The site on this DUF3850 domain-containing protein poses a mixed chemical problem. Its strands offer backbone hydrogen bonds and small hydrophobic side chains, but acidic and basic residues lie among them, so a nanobody must cover a greasy surface while accommodating the surrounding charges.

Target sequence: MSQLGIPPTALYLDEKTTRTLHDVKSHPRPFQDVWDGNKRAEVRVNDRDYGQGDALLIREYDPGPRPWDRHSAFYTGREIVAIITHVQQGYGLPPDLVVLSIDVVDRQERPVLSGVKEERKIF

Starting nanobody: QVQLQESGGGLVQAGGSLRLSCAASGIIDRVLIWAWYRQTPGKQRERIAIIRGDGRIFYVDSVKGRFTISRDDAKNTMYLQMNSLIPEDTAVYYCNLGFIRGPYLESFWGRGTQVTVSS

This is the structural model for those sequences.
């Protein structure tokens, strides 16, 4: 932790460093809780070797008005980038789960690239 | 491949102002964190200001109210406006950038620029 009031962001590197960006989905309610700063951890199946210093690209994924219909679900366009500051295993957790402590570093309402440059259909 | 170039350092009288710039060149998909550090001989490098991709800004107490970090996303450039300078601000100032490129998170440092505040 910084004693000078600066948050302990994992991008404090003395030399060139390359880490993995993990692309994951989140439903709207837990997504909003992370966005607001109320939820600061992610519980995930450890299916991609999450490491301290890696990042999550969390994409909001809405099941839609008919959650029984697989064609109802869609990405809203909202995204969060968060740095993994700690990976917790053990302590009675199922062996295939991890708890990821996260520090949100970027929020995008929608990656609205200018409609002039690249036209995209709106949901 | 990303290179950072600091500029704007120099010699200034106490009470004066300087504006530092840090320009990034190369392919950057998304900026996550810009930071300014400073270092005096024989001491550890100190992070003094950051601006995150979501626009949140943080300062250490010793510069708060006197220094202002900002960025120009169109130019991939970060700035540090330094006002009310005191001799204790004398240091080499480094920029640091954390960013996304493809499936990767990367971080680079600039070469540093000297700031000298005379009494």
């Amino acid at each position: 932790m910084s004693q000078l009031g600066i948050p302990p962001t994992a991008l404090y590197l003395d030399e060139k460093t390359t880490r993995t960006l993990h692309d994951v989905k989140s439903h709207p309610r837990p997504f909003q809780d992370v966005w607001d700063g109320n939820k600061r951890a992610e519980v995930r199946v450890n299916d991609r070797d999450y490491g301290q210093g890696d990042a999550l690209l969390i994409r909001e994924y809405d099941p839609g008005p008919r959650p029984w219909d697989r064609h109802s679900a869609f990405y809203t366009g909202r995204e969060i980038v968060a740095i993994i500051t700690h990976v917790q295993q053990g302590y009675g957790l199922p062996p295939d789960l991890v708890v990821l402590s996260i520090d949100v570093v970027d929020r995008q309402e929608r990656p609205v690239l200018s409609g002039v440059k690249e036209e995209r259909k709106i949901f | 491949q990303v290179q950072l170039q600091e500029s704007g350092g120099g010699l200034v009288q106490a009470g004066g102002s300087l504006r530092l710039s840090c320009a990034a060149s190369g392919i950057i998909d998304r900026v996550l964190i810009w930071a300014w550090y400073r270092q005096t001989p024989g001491k550890q490098r100190e992070r003094i200001a950051i601006i995150r991709g979501d626009g949140r800004i943080f300062y250490v107490d010793s510069v708060k109210g006197r220094f202002t970090i900002s960025r120009d996303d169109a130019k991939n450039t970060m700035y540090l406006q330094m006002n009310s300078l005191i001799p204790e601000d004398t240091a080499v100032y480094y920029c640091n950038l954390g960013f996304i490129r493809g499936p990767y998170l990367e971080s680079f440092w600039g070469r540093g620029t000297q700031v000298t505040v005379s009494s």

Every structure and binding verdict here came from computation rather than experiment. Residues are numbered sequentially along each chain, and belong to the nanobody unless marked as the target's.

In the starting model, CDR3 paired with the backbone of target T17, R19 and L21, and CDR2 with that of target V105. CDR1 covered target V81 and V105. Each step modified the best design so far, the parent sequence.

## Step 1: D54E/L105Y

In CDR2, D54 made backbone hydrogen bonds to target V105 and D106 and a salt bridge to target R107. In CDR3, L105 lay against target R19 and A55. The swaps were predicted to be tolerated, without gain, and were not kept.

The pose shifted. Y105 additionally reached target L4 and I83, while E54 lost its backbone bonds and approached the like charge of target D106. These effects may have cancelled.

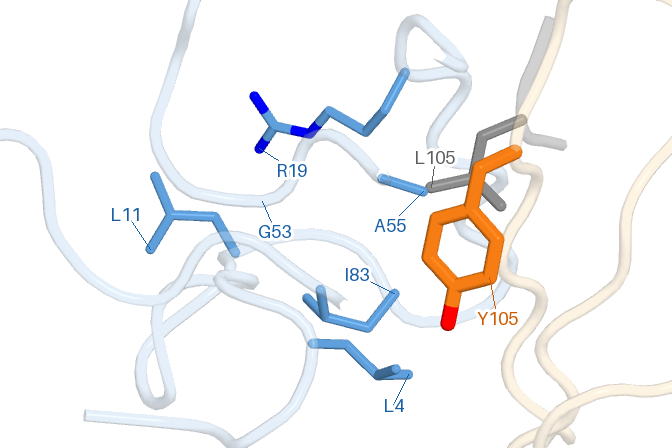
L105Y is shown near target L4, R19, A55 and I83, with the old side chain gray, the new one orange and target residues blue. Here and below, any dashes link polar atoms that lie close in one sampled model; the text counts only contacts that most of the models share.

## Step 2: G53A/F58Y/Y104N

In CDR2, G53 bonded to the backbone of target V105 and F58 had no stable contact; Y104 in CDR3 rested on target T18. This variant outperformed in silico and became the parent sequence.

A53 now packed against target D106, Y58 stayed free and N104 still met target T18. R56 also lost its proximity to the like-charged target R107. The added methyl may have improved CDR2's fit, though no swap was isolated.

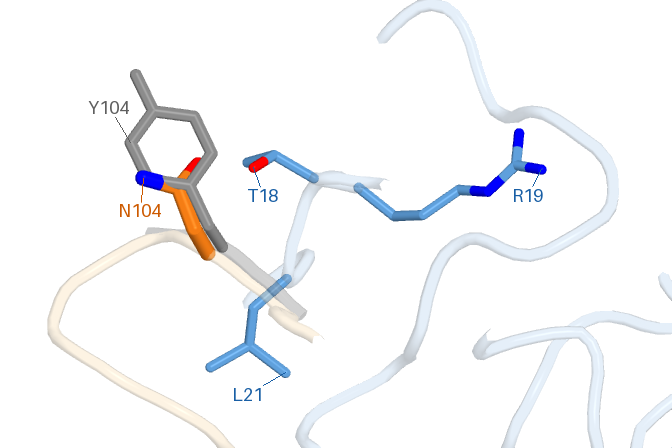
Y104N is shown beside target T18, R19 and L21.

## Step 3: R52F/Y58T/L105E

R52 in CDR2 formed a salt bridge with target D103 and contacted target V104 and V105. Y58 was free, and L105 held target R19. The combination was predicted to be severely damaging and was dropped.

No reliable pose emerged. One plausible cost was placing a carboxylate where leucine had provided nonpolar packing.

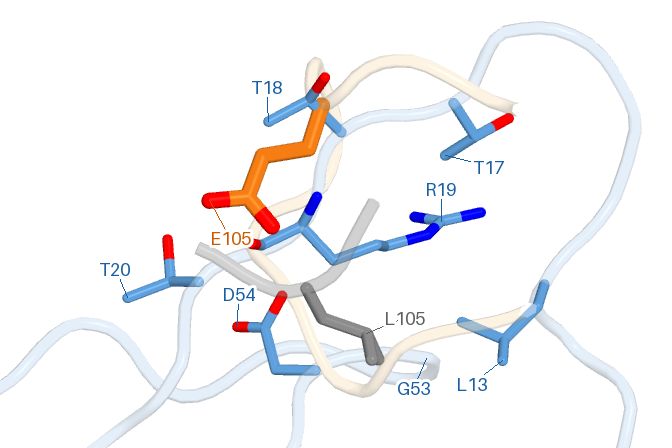
L105E is overlaid on the earlier pose, near target T18, R19 and D54.

## Step 4: I27V/S107H

I27 in CDR1 touched target R120 and I122, while S107 in CDR3 touched target L13 and paired with the backbone of target T17. The swaps were expected to reduce affinity and were discarded.

V27 made no lasting contact. H107 bonded to target L13 and D14 but gave up the strand pairing, which its new contacts may not have repaid.

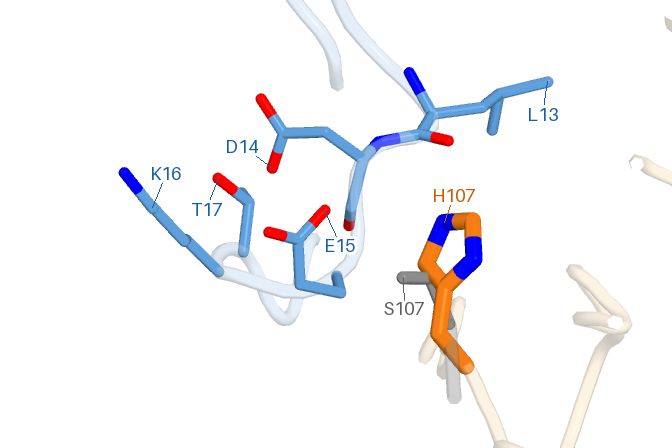
S107H is shown with target L13 through T17.

## Step 5: I57V/N104D

I57 in CDR2 had no regular partner, and N104 lay on target T18. The pair underperformed in silico, leaving the parent sequence unchanged.

D104 kept that contact, while D29 lost a salt bridge to target R120. Partly burying a new charge may have been costly, but the contacts give no clear explanation.

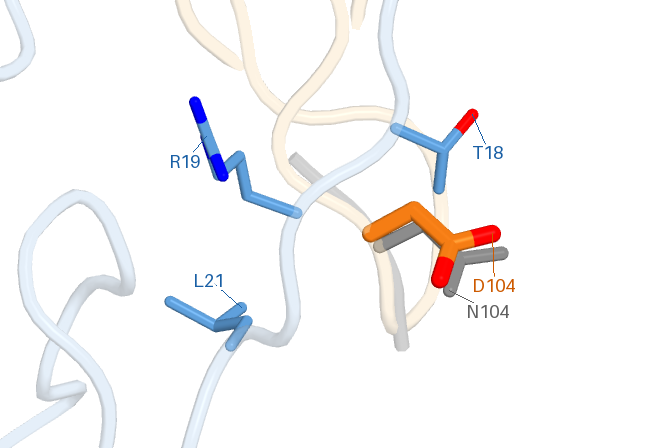
N104D is shown beside target T18, R19 and L21.

## Step 6: I28P/R30E/R56S

R30 in CDR1 formed salt bridges with target E79 and D106 and leaned on target V81 and Q108. I28 grazed target K121, and R56 target D103. The set was predicted to diminish binding sharply and was rejected.

The complex could not be modelled confidently. Glutamate may have been repelled by the two acids, and proline could have distorted CDR1.

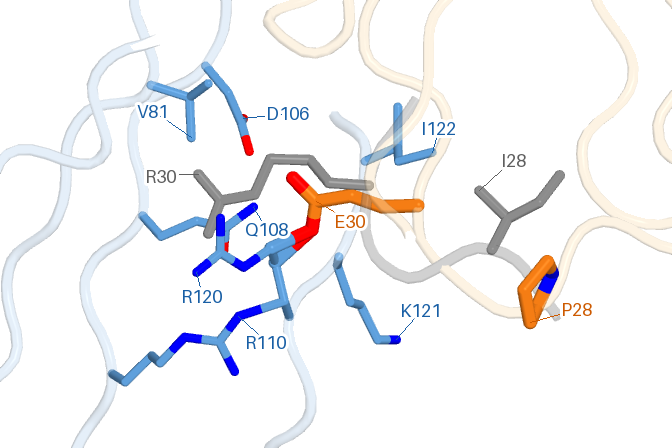
R30E and I28P are shown with target V81, D106, Q108 and K121.

## Step 7: R30G/I57V/G98L

R30 again started on target E79 and D106, I57 was free, and G98 in CDR3 brushed target L13. The result was computed to be about neutral and was not adopted.

G30 and L98 made only glancing contacts, but D29 gained packing on target V116 and I100 on target L113. Either these compensated, or the arginine's salt bridges contributed less than their appearance suggested.

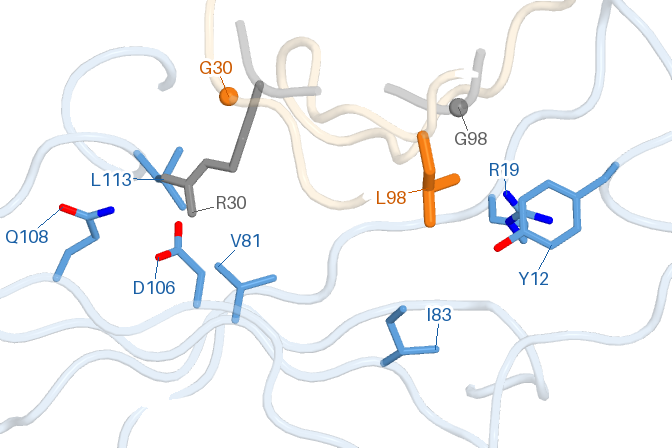
R30G and G98L are shown with target Y12, I83, D106 and L113.

## Step 8: N96D/F99Y/G102D

Of these CDR3 residues, only G102 reached the target, lightly, at L21 and R120. The swaps were computed to be strongly unfavorable and were dropped.

There was no dependable pose. Since little direct contact was at stake, the loop's shape may have suffered, perhaps through loss of glycine's flexibility.

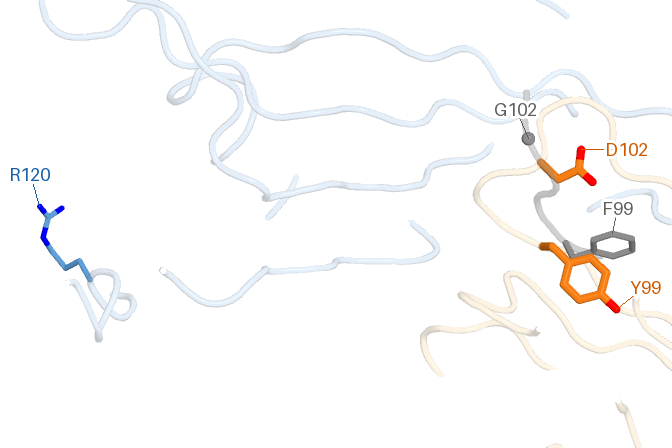
G102D and F99Y are shown with target R120.

## Step 9: I28R/A53M/R56N

A53 sat against target D106, while I28 and R56 skimmed target K121 and D103, respectively. This variant underperformed the parent sequence in silico and was set aside.

None of the new residues held a contact, and D54 lost its backbone bond to target V105. Methionine was possibly too long for this close approach.

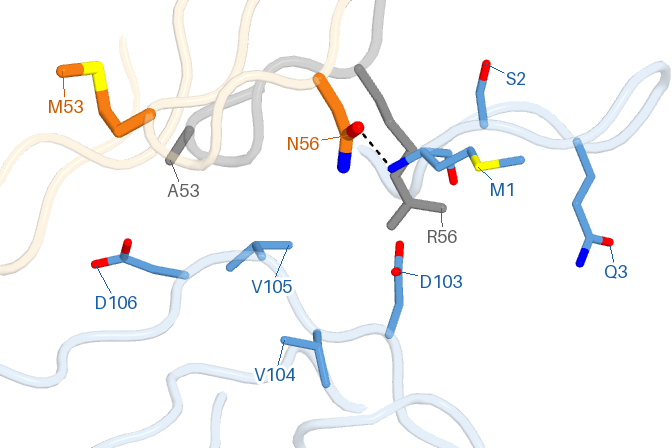
A53M and R56N are shown near target D103 through D106.

## Step 10: L32M/L105Y

L32 in CDR1 covered target V81 and V105, and L105 packed and paired with target R19. Expected to reduce affinity greatly, the pair was not retained.

No trustworthy pose remained. Because L105Y was tolerated in step 1, suspicion falls on losing the branched L32, although the sequence background also differed.

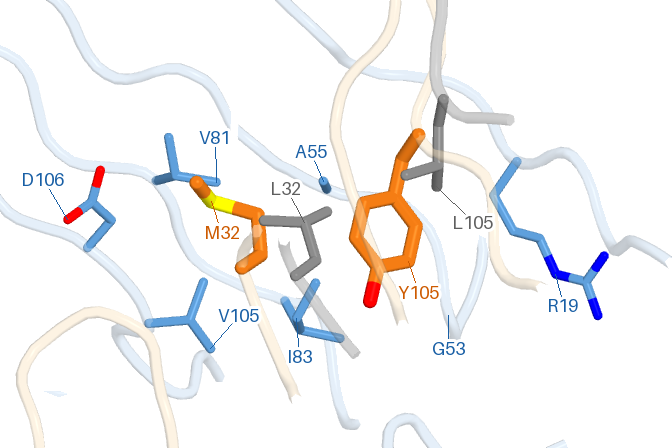
L105Y and L32M are shown with target R19, A55, V81 and V105.

## Step 11: I100Y/N104M

I100 in CDR3 spanned target L21 and V81, and N104 touched target T18. The swaps were predicted to be highly damaging and were discarded.

The binding geometry became uncertain. Position 104 had already accommodated a large residue, so crowding by the ring at 100 seems the likelier cause.

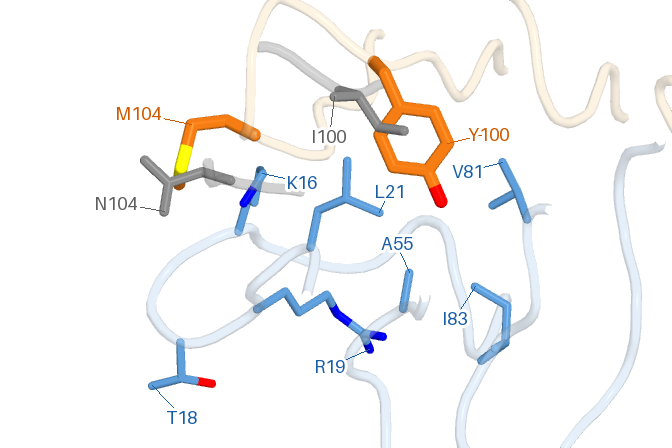
I100Y and N104M are shown with target T18, L21 and V81.

## Step 12: V31A/G98A

V31 in CDR1 had no persistent contact, and G98 only grazed target L13. This pair was predicted to boost binding and was carried forward.

Neither alanine engaged the target steadily, so direct contacts do not explain the gain. R30 was no longer near the like-charged target R110, and subtle changes in loop shape may have helped.

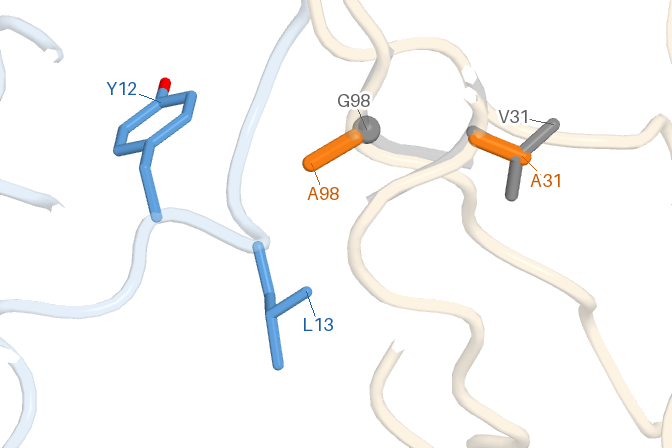
G98A and V31A are shown with target Y12 and L13.

## Step 13: R30D/I33T/L105D

R30 paired with target E79 and D106, I33 in CDR1 touched target V105, and L105 covered target R19 and A55. The variant underperformed heavily in silico and was rejected.

It yielded no credible pose. As in steps 3 and 6, charge repulsion at 30 or lost hydrophobic packing at 105 could be responsible, and I33T may have added to the cost.

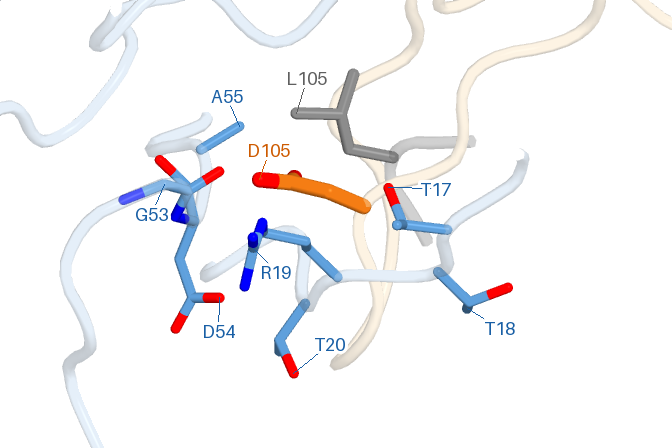
L105D is overlaid on the earlier pose, near target R19, D54 and A55.

## Step 14: R52Y/D54N/N104Y

R52 and D54 formed salt bridges with target D103 and R107, respectively, and N104 rested on target T18. The swaps were expected to enhance affinity and entered the parent sequence.

Y52 packed against target V105, and Y104 against target T18. N54 bonded to the backbone of target V104 and V105, and A53 gained a backbone bond to target V105. Closer strand pairing plausibly outweighed the lost salt bridges, though the credit cannot be divided.

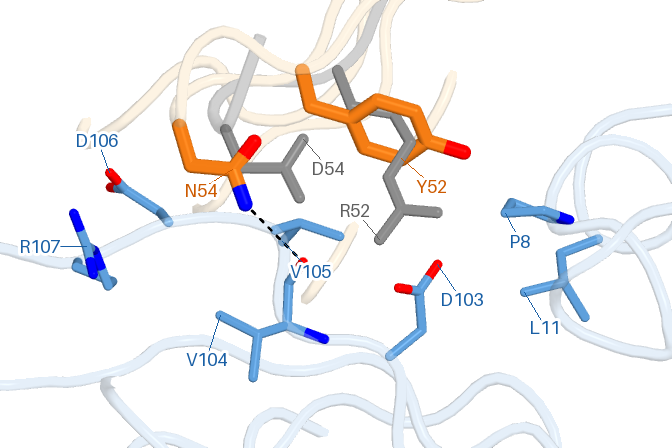
R52Y and D54N are shown with target D103 through R107.

## Step 15: A53G/S107Y

A53 paired with target V105 and touched target D106, while S107 paired with target T17. The combination was computed to be markedly unfavorable and was not kept.

Both backbone bonds survived, and Y107 added packing on target Y12, L13 and T17. However, G53 no longer touched target D106, and R30 and I100 both left target V81. The bulky ring may have levered the nanobody off that hydrophobic patch.

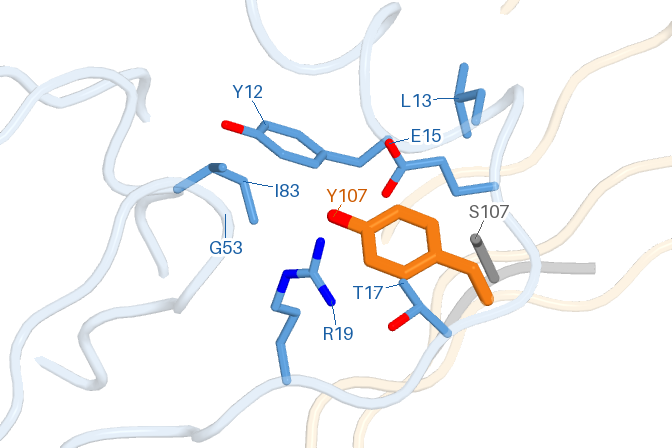
S107Y is shown with target Y12, L13 and T17.

## The resulting design

Best sequence overall: QVQLQESGGGLVQAGGSLRLSCAASGIIDRALIWAWYRQTPGKQRERIAIIYANGRIYYVDSVKGRFTISRDDAKNTMYLQMNSLIPEDTAVYYCNLAFIRGPYLESFWGRGTQVTVSS

This design, from step 14, carried V31A/R52Y/G53A/D54N/F58Y/G98A, with position 104 back at tyrosine. It far outperformed the start in silico, and its interface was predicted with confidence.

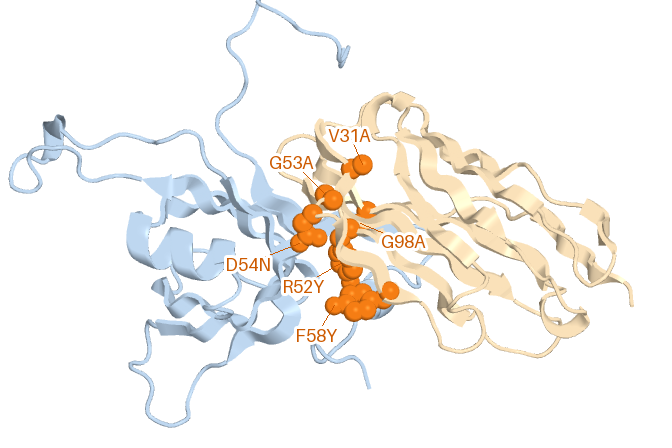
The final complex is shown with the target pale blue, the nanobody pale orange and side chains that differ from the start as orange spheres.

## What the predictions favor

The predictions favor backbone pairing on two fronts: P103, L105 and S107 along target L21, R19 and T17, and A53 and N54 along target V104 and V105. Branched hydrophobic residues at 32 and 100 cover target V81, while tyrosine at 52 lies on target V105. Because swaps came in groups, each preference is an inference.

The models prefer alanine at 53, a neutral hydrogen-bonding residue at 54, a hydrophobic one at 105 and a small one at 107. Alanines at 31 and 98 were favorable together, and 104 accepted tyrosine or asparagine. Arginine at 30 complements target E79 and D106, although glycine was tolerated in one combination.

The predictions argue against acids at 30, 104 and 105, added bulk at 53, 100 and 107, and casual changes to L32 or the CDR3 residues that may shape the loop. Extra contacts at the rim did not pay off when strand pairing or coverage of target V81 was lost.